# Nanobody substitutions against a Kocuria XRE family regulator

The target was an XRE family transcriptional regulator from Kocuria, or possibly one domain of it. Proteins of this family typically bind DNA through a helix-turn-helix motif.

Target sequence: MQYLRSVLPHGTISVMTTHKQLALSIRSRMALRDMTQAGLADAIGMGRSALSARMGGSREFTFSELQAIAAALGVSLRDLLPATEEEQR

Starting nanobody (VHH, 118 residues): EVQLVESGGGLVQPGGSLRLSCAASGYTSSINLTGWYRQAPGKGREFVAAIESGGNTLYADSVKGRFTISRDNSKNTVYLQMNSLRAEDTAVYYCAAELAGYDPLVYWGQGTQVTVSS

Modelled complex:
């Protein structure tokens, strides 16, 4: 499943090519915070198996779940979602 | 068990290039993700780039367009090609490997110094 960033006119809609790209972003930032999946699940109020299913790709993340993950990792949702060709800035 | 050895660091002028290597040994077939991180003096360690076993890559905004991560499967080595280097890229660069699994172990290399200075 692909995750899309919704942008206003003139913005590029990023096609997140795979769920793996999102999981890669989350894992990379968890390593910096010395955070396990169990720790992330606790921080966002999600069951451990529920988070594992989403990280492994058998379930999709919802928008609200991604917002909670971004907050737990100390980044914005835009930073959490893998960036594409938006670097005109 | 996995062991990581970084190499390729050094002193380079602004605008120059370096290629870092992260050579893995041990149970390398279990590696799911290899990433590069860096720590500048007086700062925390920050994410630079990552590559996962399927070939997908991710870059920090600060290095996008200048750095390229790649993998040579025959050598169990992940590279970071750093172009257009700037003084703020000065840091110790670490590679880290994450093994497959629910709560996977993360192994860190010892680091290699990159200094960008006129």
């Amino acid at each position: 499943m692909q995750y899309l960033r919704s942008v206003l006119p003139h913005g590029t809609i990023s096609v997140m090519t795979t769920h793996k790209q999102l999981a890669l972003s989350i894992r990379s930032r968890m390593a910096l915070r010395d955070m396990t999946q169990a720790g992330l699940a606790d921080a966002i109020g999600m069951g451990r198996s529920a988070l594992s299913a989403r990280m492994g790709g058998s379930r999709e993340f919802t928008f609200s779940e991604l917002q909670a993950i971004a907050a737990a990792l100390g980044v914005s949702l835009r930073d959490l979602l893998p960036a594409t060709e938006e670097e005109q800035r | 068990e996995v062991q990581l050895v970084e190499s390729g660091g050094g002193l380079v002028q602004p605008g120059g290039s370096l290629r870092l290597s992260c050579a893995a040994s041990g149970y390398t077939s279990s590696i799911n993700l290899t990433g590069w991180y860096r720590q500048a003096p007086g700062k925390g360690r920050e994410f630079v780039a990552a590559i996962e076993s399927g070939g997908n890559t991710l870059y920090a905004d600060s290095v996008k367009g200048r750095f390229t991560i790649s993998r040579d499967n025959s050598k169990n080595t992940v590279y970071l090609q750093m172009n257009s280097l700037r003084a703020e890229d000065t840091a110790v660069y670490y590679c880290a490997a994450e093994l497959a699994g629910y709560d996977p172990l993360v192994y860190w290399g010892q680091g290699t110094q990159v200094t960008v200075s006129s």

The site centred on a helical stretch of the target, where nonpolar Leu24 and Leu32 lay among Gln21, Ser25, Arg27 and Ser28, with Thr36 in a nearby loop. In the starting model, the nanobody's CDR1 and CDR2 gathered around Leu24, its framework covered Ser28 and Leu32, and CDR3 reached Arg27 and Thr36. Residues are numbered sequentially along each chain, not by an antibody scheme.

All structures here were predicted, and every outcome came from scoring the modelled interface, with nothing measured. Each candidate was built from and compared with the parent, the best design up to that point. Substitutions were always in the nanobody.

## Ala50Glu/Asn56Trp

Both positions lay in CDR2, where Ala50 rested against the target's Leu24 and Asn56 only grazed its Lys20, Gln21 and Leu24. The candidate was inferior by the score. It could not be placed reliably on the target, so its contacts were unknown. A carboxylate crowded against a leucine is a plausible cost, but the bulky tryptophan may have contributed too.

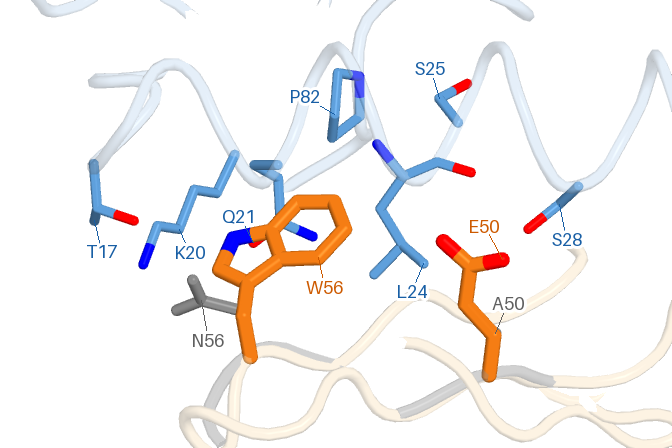
Ala50Glu/Asn56Trp laid onto the parent's pose near the target's Lys20, Gln21 and Leu24, with old side chains gray, new ones orange and target residues blue. Only one of the repeated predictions is pictured each time, with dashes for its possible hydrogen bonds; the text follows the consensus of the predictions, so the two can differ.

## Asp103Asn

Asp103, in CDR3, lay against the target's Thr36. Its amide counterpart proved far inferior by the score, and the prediction settled on no dependable arrangement. Asparagine keeps the shape of aspartate but loses the charge and swaps an acceptor for a donor, so the carboxylate probably mattered. The Thr36 contact alone did not explain why.

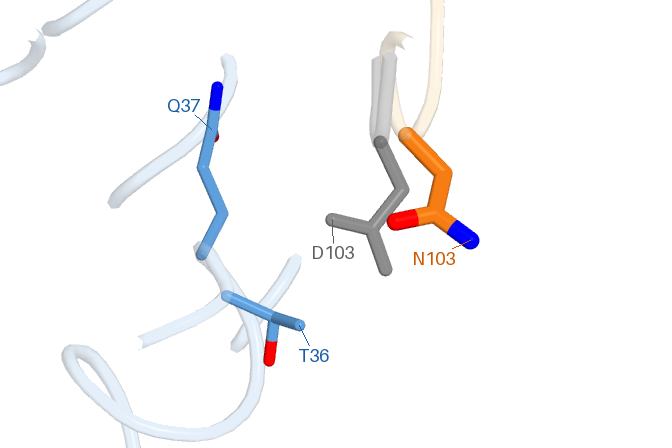
Asp103Asn laid onto the parent's pose beside the target's Thr36 and Gln37.

## Gly101Arg

Gly101, also in CDR3, had no consistent contact with the target. By the score, the arginine candidate was inferior, and its placement was uncertain. With no contact to lose, the cause may have been internal: glycine allows backbone angles that other residues resist, and the loop may have relied on them.

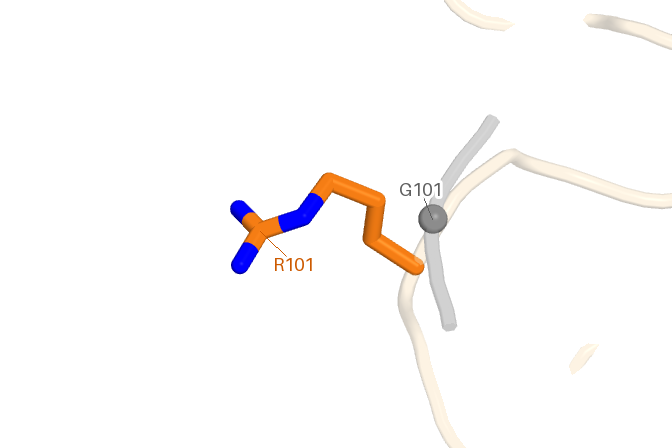
Gly101Arg laid onto the parent's pose, with no target residue near enough to draw.

## Glu98Trp/Asp103Leu

This pair made two acidic CDR3 residues hydrophobic. Glu98 had lain along the target's Arg27 and formed a salt bridge with it, while Asp103 had touched Thr36. The result was inferior to the parent, with no trustworthy model of the complex. Tryptophan can stack on arginine but cannot balance its charge, though the loss of Asp103 could equally have been responsible.

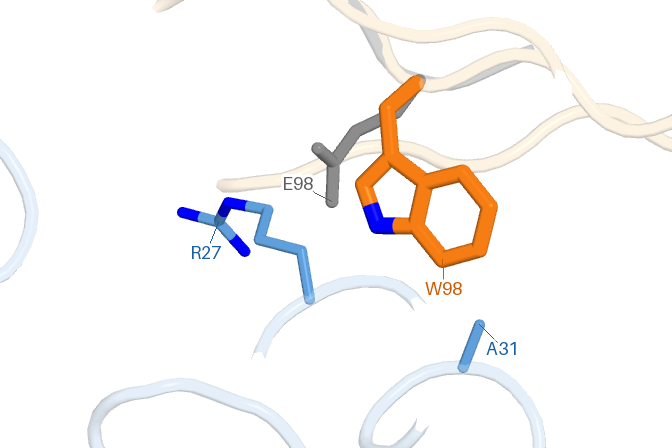
Glu98Trp laid onto the parent's pose near the target's Arg27 and Ala31.

## Ala50Tyr/Tyr102Val

Ala50 sat against the target's Leu24, and Tyr102 of CDR3 against the target's Ser52. The score rated this candidate inferior, and its docking remained unresolved. A tyrosine ring may have been too large for the space a methyl group had filled, but its effect could not be separated from the change at 102.

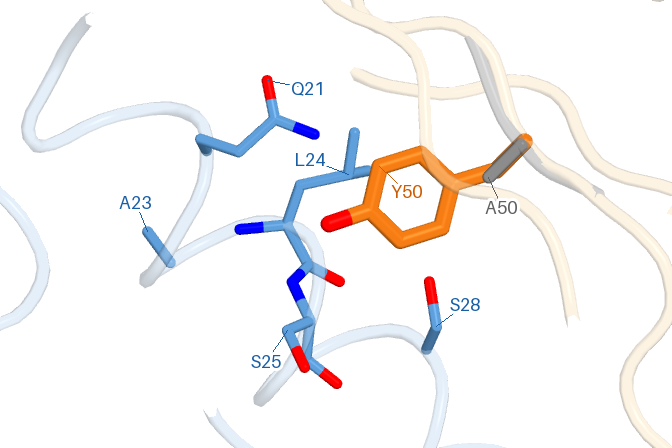
Ala50Tyr laid onto the parent's pose near the target's Leu24, Ser25 and Ser28.

## Leu33Arg/Asp103Ser

Leu33 of CDR1 made a nonpolar contact with the target's Leu24, and Asp103 met Thr36. This candidate was inferior by the score and had no well-defined position on the target. Arginine would have brought positive charge close to Leu24 and Arg27, an unpromising setting, while serine removed the carboxylate at 103. Either could have accounted for the decline.

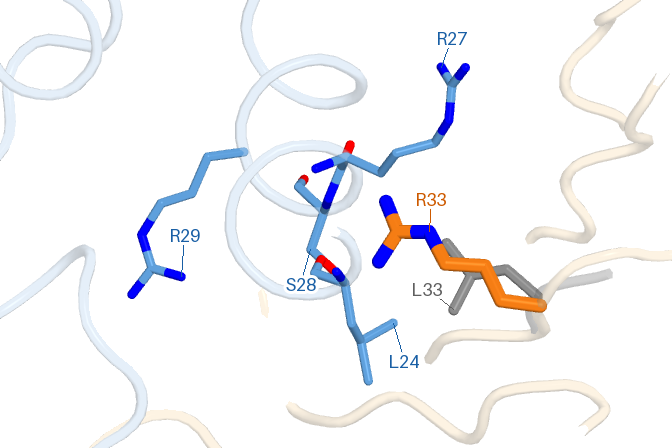
Leu33Arg laid onto the parent's pose near the target's Leu24, Arg27 and Ser28.

## Ala50Glu/Glu98Leu

Here an acid replaced the alanine touching the target's Leu24, and a leucine replaced the glutamate paired with Arg27. The combination came out inferior, without a credible bound structure. Each substitution appeared mismatched to its neighbour, one putting charge against hydrocarbon and the other removing a counterion. The starting design remained the parent.

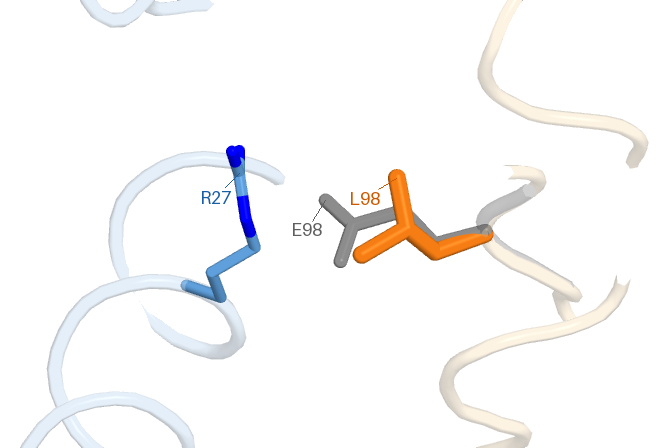
Glu98Leu laid onto the parent's pose beside the target's Arg27.

## Asn56Val

Asn56 had only brushed the target's Lys20, Gln21 and Leu24. With valine there, the candidate was superior by the score and became the parent. Val56 settled against Lys20 and Gln21, and at a distance the nanobody's Tyr102 gained a hydrogen bond to the target's Arg48. Lysine and glutamine carry methylene groups beneath their polar tips, and a compact hydrophobic side chain probably fitted those stems better than an amide did.

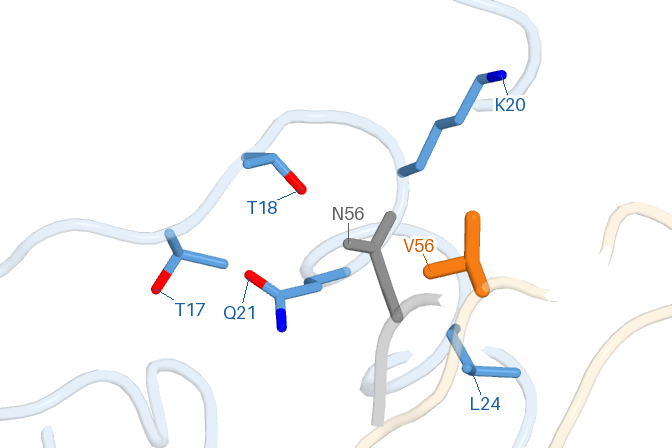
Asn56Val beside the target's Lys20, Gln21 and Leu24.

## Val56Ser/Leu58Lys

Val56 contacted the target's Lys20 and Gln21, and Leu58 its Leu24 and Ser25. Making both polar gave a candidate that was inferior by the score. The nanobody adopted a different pose, in which Ser56 had no consistent partner and Lys58 lay against the target's Asp34, hydrogen bonding to the backbone of Arg33 and Asp34. The shift suggested that these nonpolar CDR2 side chains had helped to hold the original orientation.

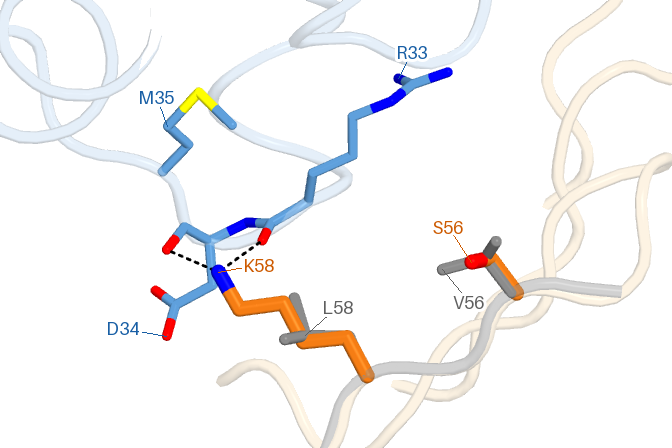
Val56Ser/Leu58Lys, with the parent laid onto the new pose near the target's Arg33, Asp34 and Met35.

## Glu52Phe/Tyr102Ser

The nanobody's Glu52, in CDR2, lay against the target's Leu24. Tyr102 now touched the target's Gln37 and Arg48 and hydrogen bonded to the latter. By the score this candidate was far inferior, and no convincing complex emerged. Phenylalanine might have crowded the helix, or the tyrosine's contacts might have been missed; this pair alone could not distinguish the two.

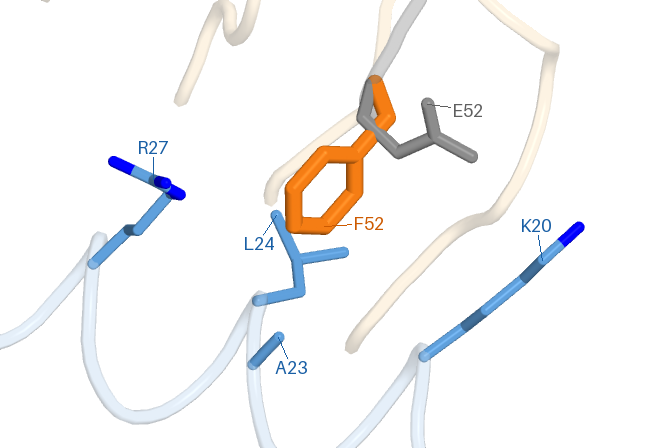
Glu52Phe laid onto the parent's pose near the target's Lys20, Leu24 and Arg27.

## Asp103Asn in the Val56 background

In this parent, Asp103 touched the target's Thr36 and also hydrogen bonded to the backbone of Gln37. Asparagine was again far inferior by the score, leaving the binding mode undetermined. A carboxylate is a strong acceptor for a backbone NH, which offered a possible explanation. It was at most a partial one, since the same substitution had been as damaging in a parent that lacked this bond.

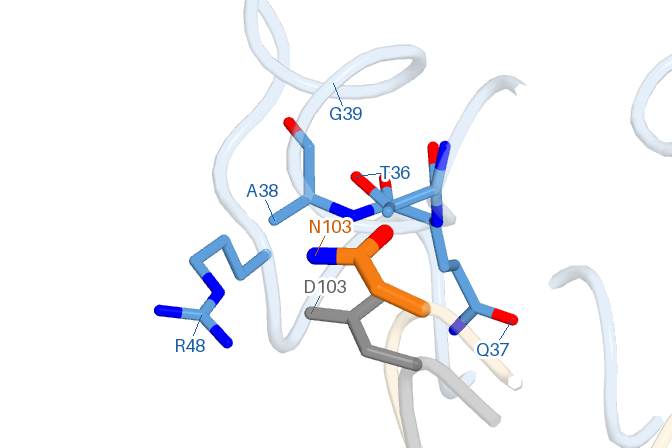
Asp103Asn laid onto the parent's pose near the target's Thr36, Gln37 and Arg48.

## Ala50Asp/Leu58Pro

Ala50 and Leu58 both met the target's Leu24, with Leu58 also reaching Ser25. The candidate was far inferior to the parent and could not be positioned with any certainty. Aspartate put charge beside the leucine, and proline could have distorted the strand. Every larger residue tried at 50 had accompanied a decline, consistent with a tight space, although none was tested alone.

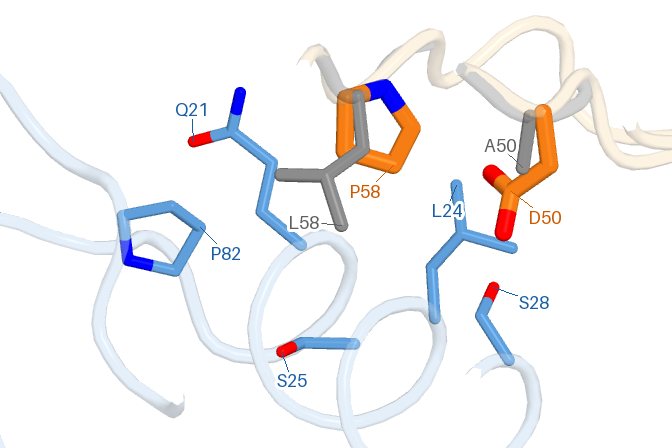
Ala50Asp/Leu58Pro laid onto the parent's pose near the target's Leu24, Ser25 and Ser28.

## Glu52Asp/Tyr102Ser

This pair shortened the acid lying against the target's Leu24 and removed the ring that engaged Gln37 and Arg48. It was superior by the score, and both substitutions were carried forward. Asp52 only skimmed Leu24, Ser102 made no lasting contact, and the framework's Tyr37 gained side-chain contact with the target's Ser28.

Smaller side chains may have let the nanobody seat more closely, though the contacts did not really explain the gain or assign it to either change. Because Glu52Phe/Tyr102Ser had the same parent and the same serine, the gulf between these two candidates came from position 52, where aspartate was much preferred to phenylalanine.

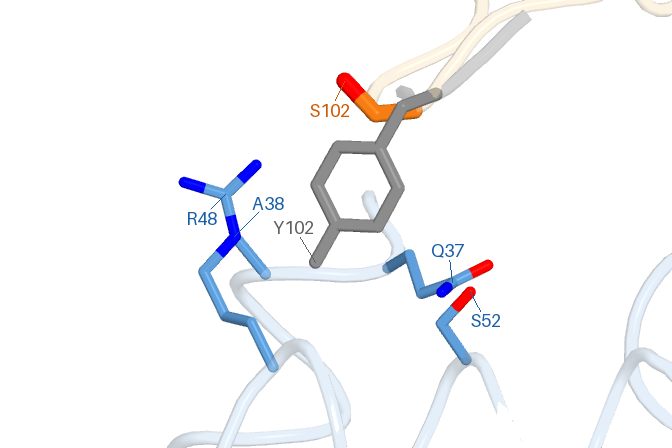
Tyr102Ser near the target's Gln37, Arg48 and Ser52.

## Leu58Ile/Pro104Glu

Leu58 lay against the target's Leu24 and Ser25, whereas Pro104 of CDR3 had no regular partner. The score found this candidate superior, making it the new parent. Ile58 kept both contacts and added Gln21, Glu104 lay against Thr36 and hydrogen bonded to the backbone of Gln37, and Asp52 closed onto Leu24.

Isoleucine probably preserved the nonpolar cover while fitting the helix differently, and glutamate supplied an acceptor where Asp103 had earlier done so. Either or both could have produced the improvement.

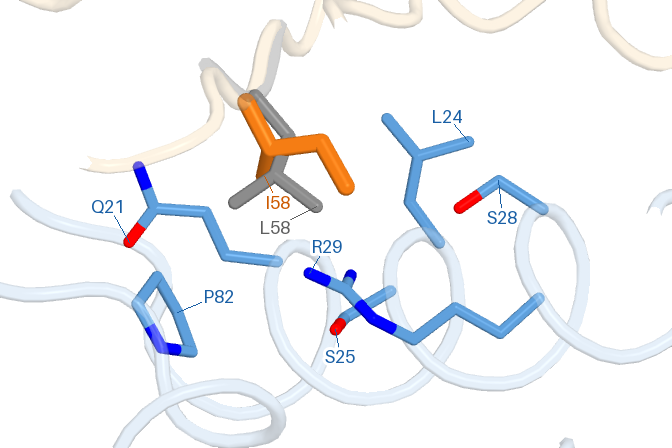
Leu58Ile beside the target's Gln21, Leu24 and Ser25.

## Val56Tyr/Thr57Arg

By now Val56 contacted the target's Lys20, Gln21 and Leu24, while Thr57 made only glancing contact with the last two. Enlarging both gave an inferior candidate by the score. Tyr56 retained Lys20 and Gln21 but not Leu24, and Arg57 hydrogen bonded to Gln21 through its backbone, which needs no arginine side chain. The ring may have fitted less snugly than valine, or the added positive charge may have been unwelcome near Lys20.

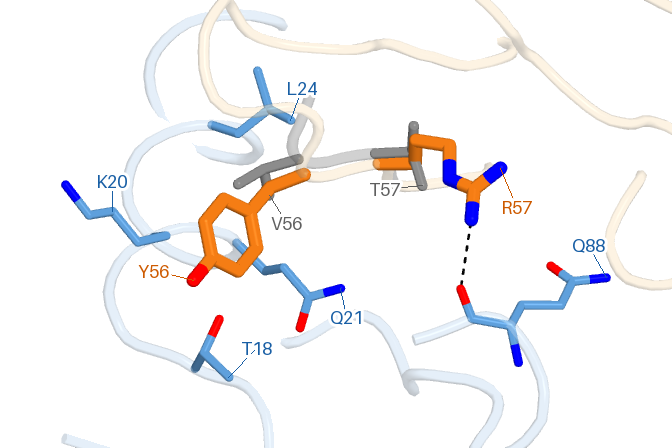
Val56Tyr/Thr57Arg near the target's Lys20, Gln21 and Leu24.

## Val56Gly/Ile58Thr

Together, Val56 and Ile58 covered the target's Lys20, Gln21, Leu24 and Ser25. Glycine and threonine in their place were far inferior by the score. Gly56 scarcely reached Leu24, while Thr58 kept that contact and hydrogen bonded to Ser25 and Arg29.

Elsewhere Glu98 drew against the target's Arg27, but Ala50 lost Leu24, Glu104 lost its bond to Gln37, and the framework's Trp108 lost Leu32. Stripping nonpolar surface from CDR2 apparently loosened the wider interface more than the new hydrogen bonds could offset.

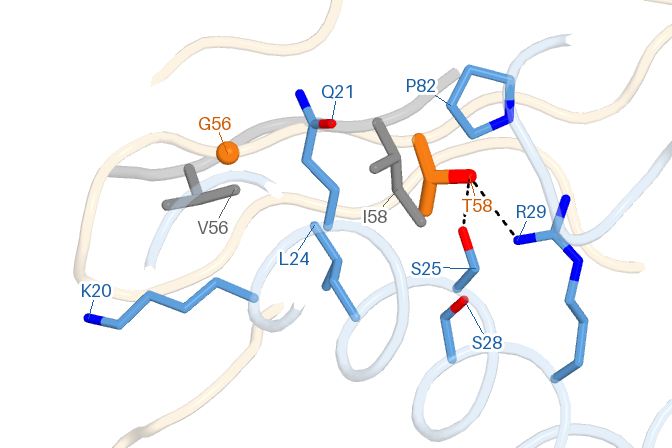
Val56Gly/Ile58Thr near the target's Gln21, Leu24, Ser25 and Arg29.

## Ile58Asp

Ile58 lay across the target's Gln21, Leu24 and Ser25. The aspartate candidate was inferior by the score. Its contacts nevertheless looked attractive: Asp58 still touched Leu24, hydrogen bonded to Ser25 and formed a salt bridge with Arg29, and Trp108 gained a hydrogen bond to the target's Asp34. However, position 58 no longer reached Gln21, and Asp52 slipped off Leu24. This single substitution suggested that the polar gains did not repay the lost hydrophobic fit and the cost of desolvating a carboxylate.

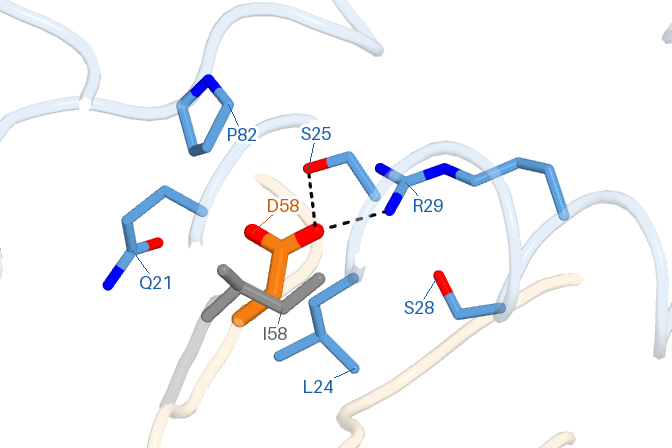
Ile58Asp beside the target's Leu24, Ser25 and Arg29.

## The resulting design and the target's preferences

The best design was the Leu58Ile/Pro104Glu candidate, which carried Glu52Asp/Asn56Val/Leu58Ile/Tyr102Ser/Pro104Glu relative to the start. It was far superior to the starting nanobody by the score, and its interface was predicted with confidence.

Final sequence: EVQLVESGGGLVQPGGSLRLSCAASGYTSSINLTGWYRQAPGKGREFVAAIDSGGVTIYADSVKGRFTISRDNSKNTVYLQMNSLRAEDTAVYYCAAELAGSDELVYWGQGTQVTVSS

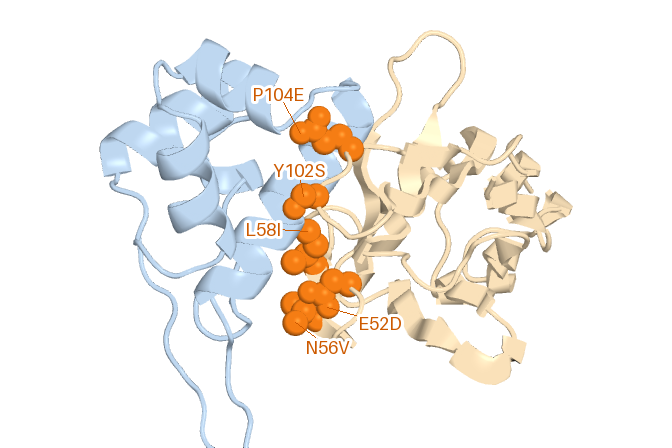
The whole final complex, with the target pale blue, the nanobody pale orange and the side chains that differ from the start as orange spheres.

The predictions favored a close, mostly nonpolar fit around the target's Leu24, supplied by the nanobody's Leu33, Ala50, Asp52, Val56 and Ile58. They preferred compact aliphatic side chains at 56 and 58 and a short acid over an aromatic ring at 52, and they offered no support for enlarging Ala50.

Further along the helix, the framework's Tyr37, Arg45, Phe47 and Trp108, together with Val106 of CDR3, covered the target's Ser28, Arg29, Ala31 and Leu32. Lys64 hydrogen bonded to the backbone of the target's Ala83, while Asp61 remained near the like-charged Asp79. None of these nanobody positions was varied.

In CDR3 the models favored acids, with Glu98 paired with the target's Arg27 and Glu104 at Thr36 and the Gln37 backbone. Asp103 and Gly101 looked worth keeping on the evidence of earlier parents, although neither was among the final contacts, whereas the ring at 102 was dispensable. The predictions argued against neutralizing Asp103, adding bulk around Leu24, and trading the hydrophobic residues at 56 and 58 for polar ones, even when the trade brought new hydrogen bonds or a salt bridge.